# Side-chain requirements of a minibinder for rubrerythrin

The starting design is a helical minibinder of 83 residues that lays its first and third helices against a largely helical surface of rubrerythrin from Thermotogales.

Target sequence: MSIEDILKVAENFEIEGFKFYKEKKEEVKNKLAREVLEFLQEMEKEHTEYIRKIRKALEEEEEIPVAPLDTTKDFFNERLRGQKIEETPSEDDIKDLSILRMALLIEKDFVNYYDKAAERAKVMEDKTLESILINLREWEKGHVNLVKELILQIFEKNRLDLGFYPF

Starting binder sequence: MSLLEQFAELFQRFLDLLLGDNEGVSIEELYRRAKRVHEEAIALYREAVRQGGGGDAEQLVLFALKFAAIVYNTAKAHYEASQ

Structure prediction before any mutation:
């Protein structure tokens, strides 16, 4: 499959991620979980738009657009790392873990896709495409860490053993 | 083998079809393989629904099925363009 196929599939993959987060953010009850899913929804939208711009630039033989700023680390530091008074555990926290497990696995699939796509770009000797796909891979690794940290906080709030949750 | 393990193997097959070294494989053969993997994704989804629907495994297999459909339709479009 071609460079166009790799980017077209990537764009569609990001669209499906966006749809997942748009739906699931309405189903979670934990406030912080909703904020994380809203952030991830917006990030998948930004990835979709970035990939569309790359595809257009390649088709029209224009310069590859500069990647949008990755704000995942800022969000992590401002919303998850802050000191919070521990709240009473709730039944909804446990139910939300099901949705967050799905999010974690989806984000790992993004990492795996971009990692494999970058290896394919390397075999094709396309340095520009390889660099773009590596950047996207690293961005999705940030999302994996964000979801993992949220899951950790829900486990700690509810006094659950991490060995209970399969990764 | 669990549904999640079957999903993981199916997803790896999608990656191999799209991103693997398919040197010497015809467009028609890639289309047939993508169609087969898509059919297997449908079967896995039906099994997930039968086993108690609405759980994590069903939702993840549904996501994989949507991805398989994207790959299948890409391969189909290439095959049809080559006719």
């Amino acid at each position: 499959m071609s460079i166009e196929d790799i980017l077209k599939v990537a764009e569609n993959f990001e669209i499906e991620g966006f749809k997942f987060y748009k739906e699931k953010k309405e189903e979670v009850k934990n406030k912080l979980a909703r904020e994380v899913l809203e952030f991830l929804q917006e990030m998948e939208k930004e990835h979709t738009e970035y990939i569309r711009k790359i595809r257009k630039a390649l088709e029209e033989e224009e310069e590859i657009p500069v990647a949008p700023l990755d704000t995942t680390k800022d969000f992590f530091n401002e919303r998850l790392r802050g000191q919070k008074i521990e709240e009473t555990p709730s039944e909804d926290d446990i139910k939300d873990l099901s949705i967050l497990r799905m999010a974690l696995l989806i984000e790992k699939d993004f990492v795996n896709y971009y990692d494999k796509a970058a290896e394919r770009a390397k075999v094709m000797e396309d340095k520009t495409l390889e660099s773009i796909l590596i950047n996207l891979r690293e961005w999705e690794k940030g999302h994996v860490n964000l979801v993992k940290e949220l899951i950790l906080q829900i486990f700690e709030k509810n006094r659950l053993d991490l060995g209970f949750y399969p990764f | 083998m669990s549904l999640l393990e079957q999903f993981a193997e199916l997803f790896q097959r999608f990656l191999d079809l799209l991103l693997g070294d398919n040197e010497g494989v015809s467009i028609e053969e890639l289309y047939r393989r993508a169609k087969r993997v898509h059919e297997e994704a449908i079967a896995l989804y039906r099994e997930a629904v039968r086993q108690g629907g609405g759980g994590d495994a069903e939702q993840l297999v549904l996501f994989a099925l949507k991805f398989a459909a994207i790959v299948y339709n890409t391969a189909k479009a290439h095959y049809e363009a080559s006719q």

On helix 1 of the binder, F11, L15, L18 and L19 cover a mostly nonpolar patch that includes target I6, V9, F13 and Y113. Helix 3 runs alongside. Near its beginning, binder D56, Q59 and L60 meet the target around S98 and M102, and in its middle F63 and F67 flank target F13 while K66 pairs with target E16. Further on, binder I70 lies against target N12, and T74 and H78 reach the target's N-terminal end.

The structures and outcomes described here are all model predictions, and none has been checked by experiment. Each design is compared with the reference, the best design up to that point, and all changes are made in the binder.

## 1. A75->R

A75, on helix 3, only grazes target M1. With arginine in its place, the design comes out about level with the starting design, which remains the reference. The longer side chain still makes only marginal contact with M1. Nearby, binder I70 gains contact with target V9 while H78 loses its packing against target D5, apparently with little net effect.

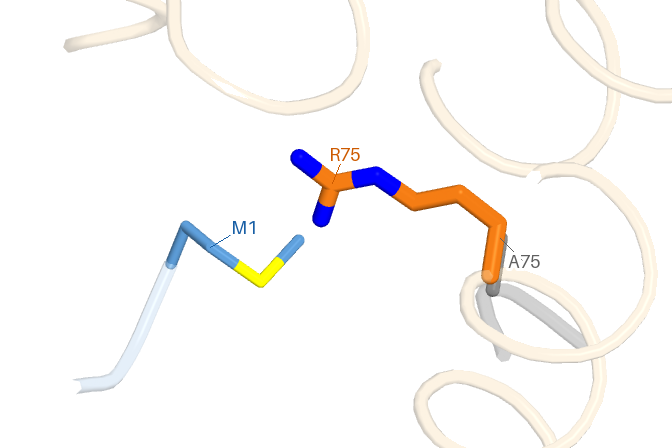
A75->R beside target M1, with the old side chain in gray, the new one in orange and the target residue in blue. In every panel, a dashed line is a polar contact in that particular model; only those that persist from model to model count as bonds in the text.

## 2. K66->R

K66, in the middle of helix 3, forms a salt bridge with target E16. Exchanging it for arginine leaves the modelled interaction essentially unchanged, and lysine stays. R66 keeps the positive charge but merely brushes E16, while binder I70 picks up target V9. Either the salt bridge contributes little, or the added packing offsets its loss.

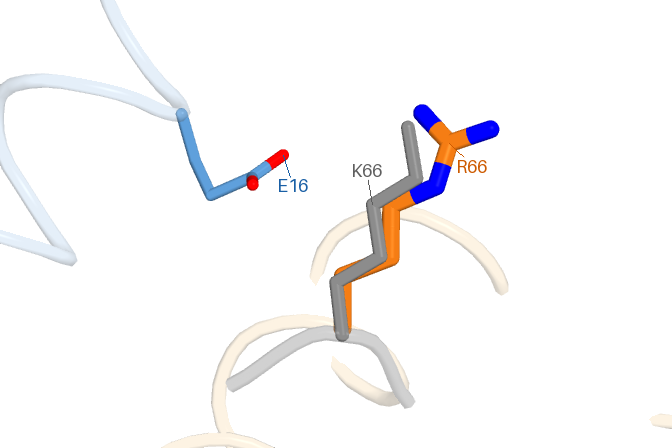
K66->R shown with target E16.

## 3. D21->E

D21 lies in the loop after helix 1, in glancing contact with target R120. Lengthening it to glutamate is computed to be neutral, and the change is not kept. E21 instead skims target V123. Elsewhere, binder K66 settles against target E16 and H78 loses packing with target D5. The loop position is probably too peripheral for either acid to matter much.

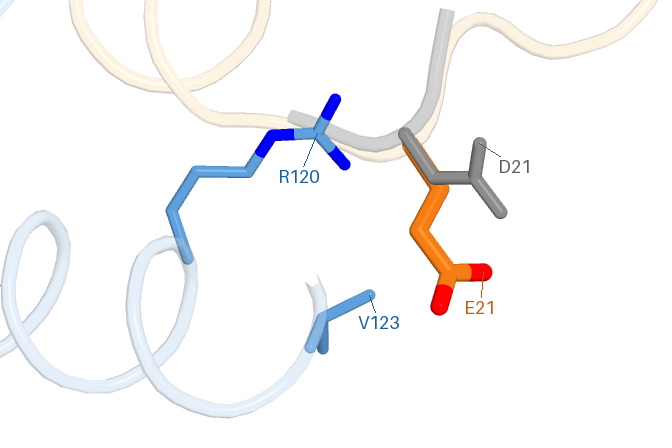
D21->E with target R120 and V123.

## 4. Q59->I

Q59, on helix 3, rests against target M102, and this change makes it branched and nonpolar. The prediction scarcely distinguishes the two designs, so the reference stands. I59 meets the same methionine and finds no new partner, which suggests that glutamine already supplies the useful contact.

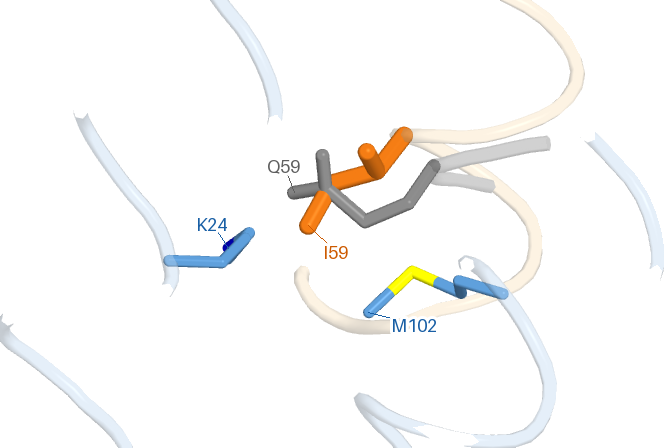
Q59->I near target K24 and M102.

## 5. L19->A

L19, on helix 1, contacts target I6, Y113, K116 and A117. Trimmed to alanine, it gives a design that comes out neither ahead nor behind in the prediction, and leucine is retained. A19 reaches only K116. The contacts do not explain why so much packing can be spared, and they show that a well-connected residue need not be essential.

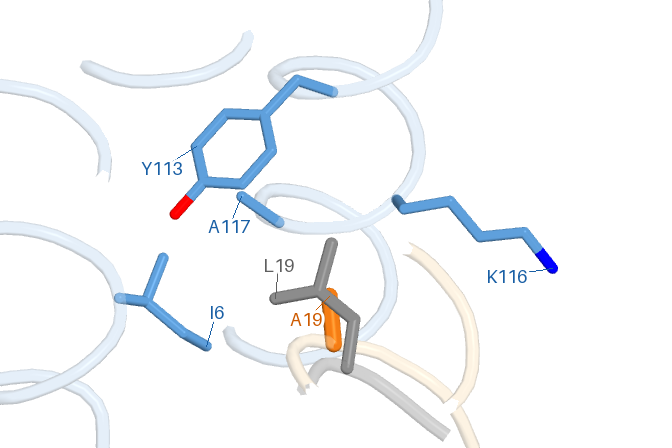
L19->A among target I6, Y113, K116 and A117.

## 6. H78->E

H78, near the end of helix 3, lies against target D5 and hydrogen bonds to it. Glutamate here is computed to be unfavorable and is not carried forward. The binder can no longer be placed reliably on the target, so its new contacts are unknown. Setting one acid beside another may unsettle this particular interface, although that inference is tentative without a dependable structure.

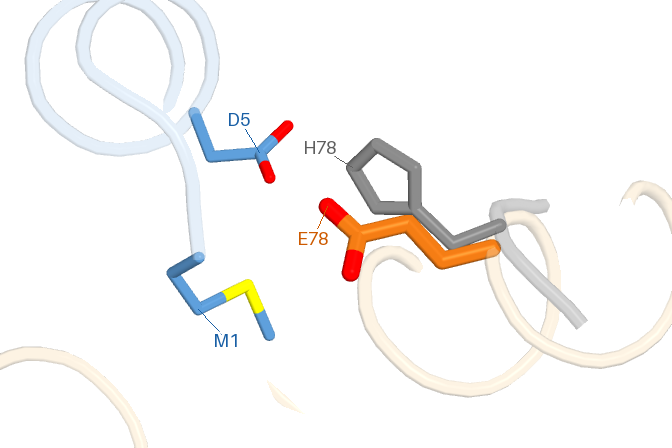
H78->E with target M1 and D5.

## 7. L18->F

L18, on helix 1, sits among target M1, V9 and Y113. Phenylalanine leaves the predicted strength of the interaction about where it was, and the reference keeps leucine. The ring preserves those contacts and extends to target D5 and I6. The site seems to have room for a larger hydrophobic group without rewarding the extra bulk.

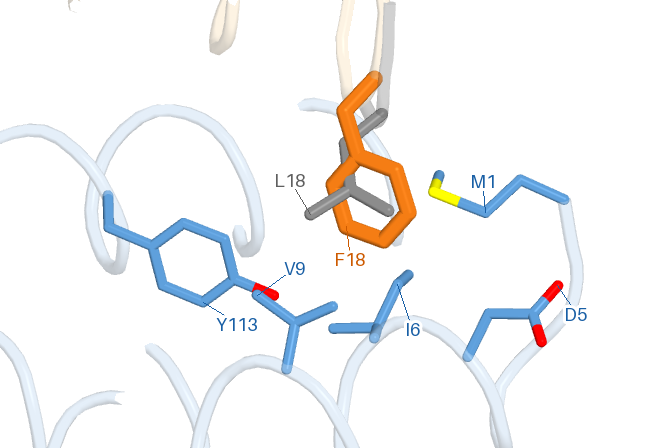
L18->F surrounded by target M1, D5, I6, V9 and Y113.

## 8. D56->E

D56, at the beginning of helix 3, touches target S98 and forms a hydrogen bond with it. With glutamate the modelled interaction gets stronger, and this design becomes the reference. E56 lies along target R101 and M102 and makes a salt bridge with R101. Binder F63 also gains target G17 and I70 gains target V9, while F11 loses target F13.

The extra methylene probably helps by bringing R101 and M102 within reach. This comparison alone cannot separate the value of the packing from that of the charge pair.

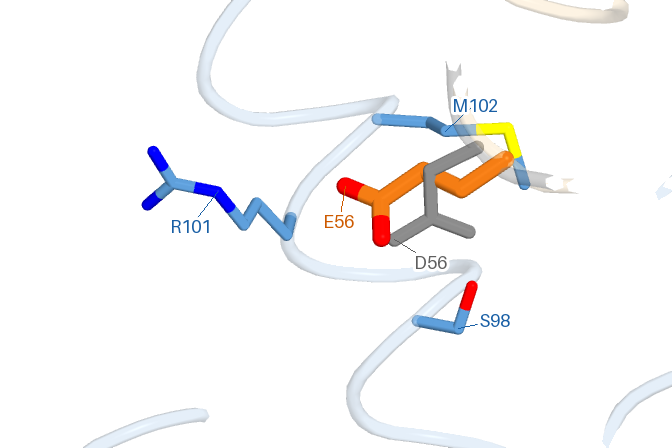
D56->E alongside target S98, R101 and M102.

## 9. F11->R

In the new reference, F11 on helix 1 leans against target D109. Arginine offers that acid an opposite charge in place of an aromatic ring. The design comes out far behind in the prediction and is set aside. No trustworthy binding arrangement emerges, so the cause can only be inferred: position 11 borders the nonpolar center of the interface, where burying a charge and giving up the ring may cost more than an ion pair could repay.

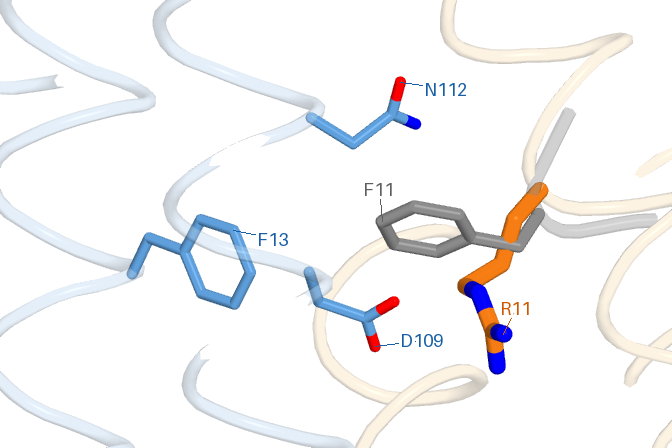
F11->R with target F13, D109 and N112.

## 10. F63->R

F63, on helix 3, contacts target E16, G17 and I106. When it becomes arginine, the modelled interaction gets weaker, so phenylalanine stays. R63 hydrogen bonds to the backbone of target E16 and touches F20 and I106, and binder F67 gains contact with E16. However, binder E56 loses target M102, and K66 loses its salt bridge. A flexible, charged side chain likely fills this site less well than a flat ring and disturbs its neighbors.

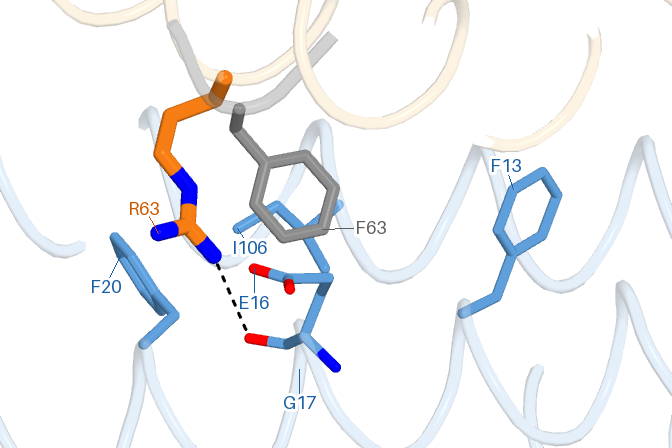
F63->R amid target F13, E16, G17, F20 and I106.

## 11. F7->R

F7 lies one turn before F11 on helix 1 and has no persistent contact with the target. Arginine at this position is computed to be strongly favorable, and the design, which also carries E56, becomes the reference. R7 forms a salt bridge with target D109, and binder F11 regains target F13.

The contrast with design 9 suggests that the placement of a charge matters greatly. From position 7, arginine can presumably approach D109 from the solvent-exposed rim while the ring of F11 stays in place.

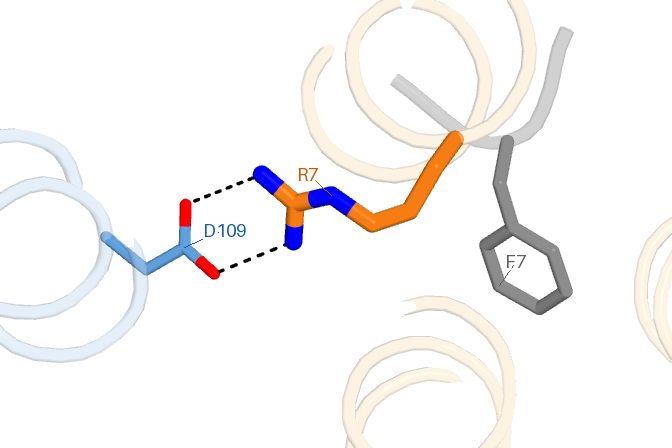
F7->R shown with target D109.

## 12. F14->A

F14, also on helix 1, makes no lasting contact with the target. Reducing it to alanine puts the design ahead in the prediction, and A14 joins R7 and E56 in the reference. Alanine has no regular target partner either, but binder F63 now reaches target F110. The effect is therefore probably indirect: removing a bulky ring may let the binder's helices or neighboring side chains settle more closely onto the target.

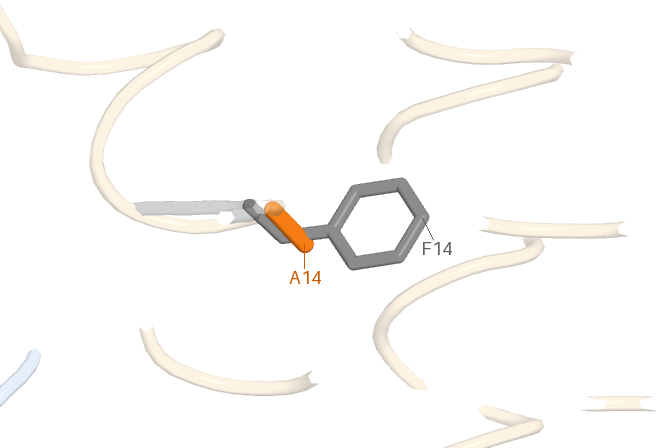
F14->A, with no target residue near enough to be drawn.

## 13. H78->E

The change from design 6 is now made in a reference carrying R7, A14 and E56, where H78 still touches and hydrogen bonds to target D5. This time it is computed to be roughly neutral, and histidine is retained. E78 stays against D5, without the hydrogen bond and with like charges close together. An interface better anchored elsewhere may tolerate a local mismatch that the starting design could not.

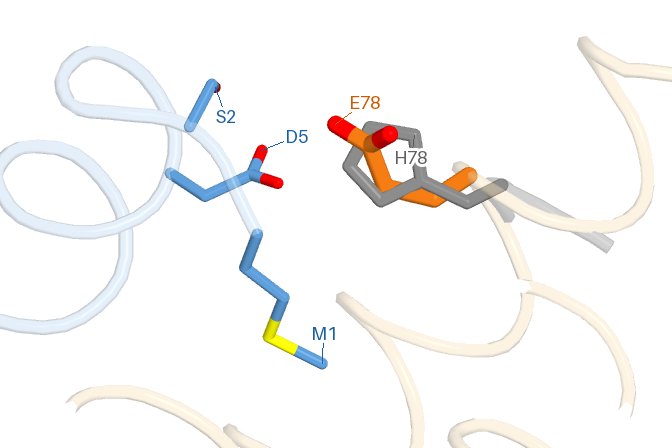
H78->E near target M1, S2 and D5.

## 14. E56->I

In the reference, E56 hydrogen bonds to target S98, lies against R101 and M102, and forms a salt bridge with R101. Isoleucine comes out about even in the prediction and is not adopted. I56 loses both polar interactions but preserves the packing against R101 and M102. Read with design 8, this suggests that covering those residues matters more than carrying a negative charge, though added hydrophobic contact could also be compensating for the lost bonds.

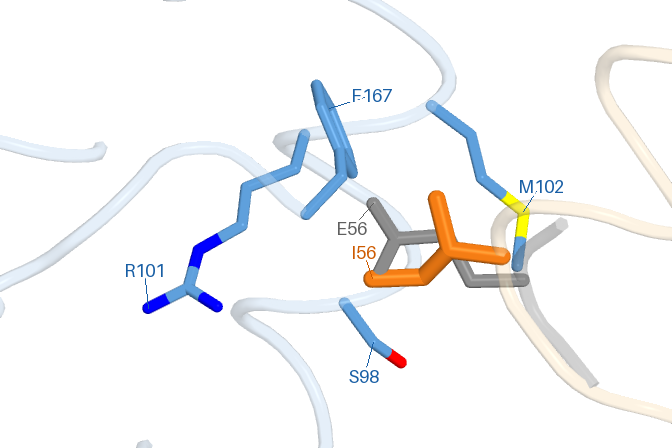
E56->I with target S98, R101, M102 and F167.

## 15. L18->Y

L18 still contacts target M1, V9 and Y113. With tyrosine the modelled interaction gets weaker, and the reference is unchanged. Y18 keeps only M1. Because phenylalanine is tolerated in design 7, the likely difficulty is the hydroxyl, which adds length and polarity in a nonpolar site. The two rings are tried in different references, however, so the comparison is imperfect.

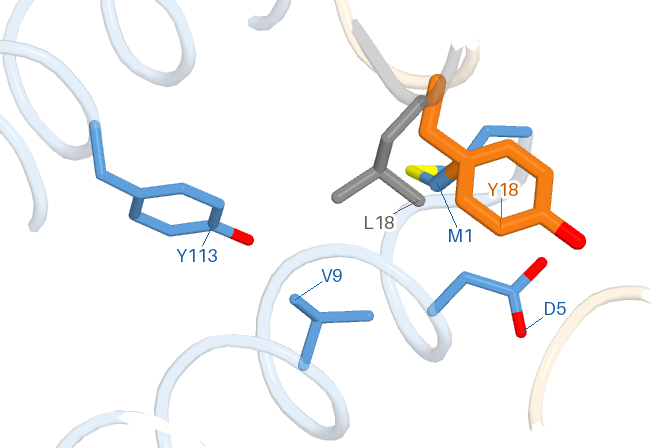
L18->Y among target M1, D5, V9 and Y113.

## 16. Q12->N

Q12, on helix 1, forms a hydrogen bond with target N112 in the reference. Shortening it to asparagine makes no appreciable difference to the prediction, and glutamine stays. N12 of the binder bonds to the same target residue, so either amide appears able to span the gap.

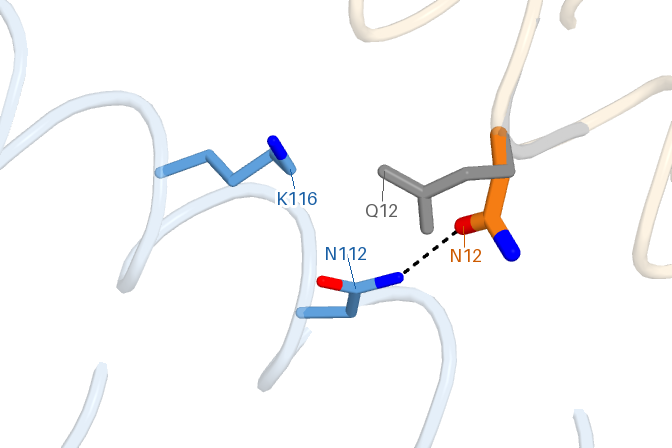
Q12->N beside target N112 and K116.

## The final design and what the target favors

The best design overall is design 12, which carries F7->R + F14->A + D56->E. It comes out far ahead of the starting design in the prediction, and its interface is modelled with confidence.

Final binder sequence: MSLLEQRAELFQRALDLLLGDNEGVSIEELYRRAKRVHEEAIALYREAVRQGGGGEAEQLVLFALKFAAIVYNTAKAHYEASQ

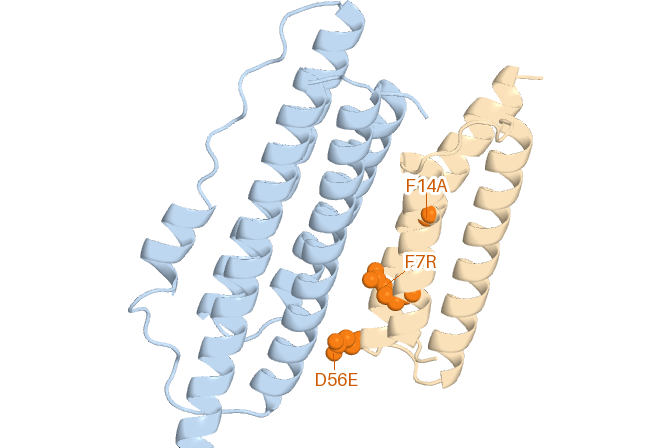
The whole final complex, with the target in pale blue, the binder in pale orange and the side chains that differ from the start as orange spheres.

The predictions favor a nonpolar center with complementary polar groups at its edges. In the center, binder positions 11 and 63 prefer phenylalanine to arginine, and in the final design their rings together cover target F13, I106 and F110. Position 18 suits leucine or phenylalanine against target V9 and Y113. Binder L15, L60, F67 and I70 complete this surface, although their preferences are untested.

At the edges, the largest predicted gain comes from arginine at binder position 7, paired with target D109. Position 56 favors a side chain that lies against target R101 and M102, as glutamate and isoleucine both do. Position 14, which has no steady target contact, does better with alanine than with phenylalanine. Positions 12, 19, 21, 59, 66 and 75 are indifferent to the substitutions tried.

The predictions argue against arginine at binder positions 11 and 63 and against tyrosine at 18. Opposite target D5, histidine is the safer choice at position 78, since glutamate there is at best tolerated.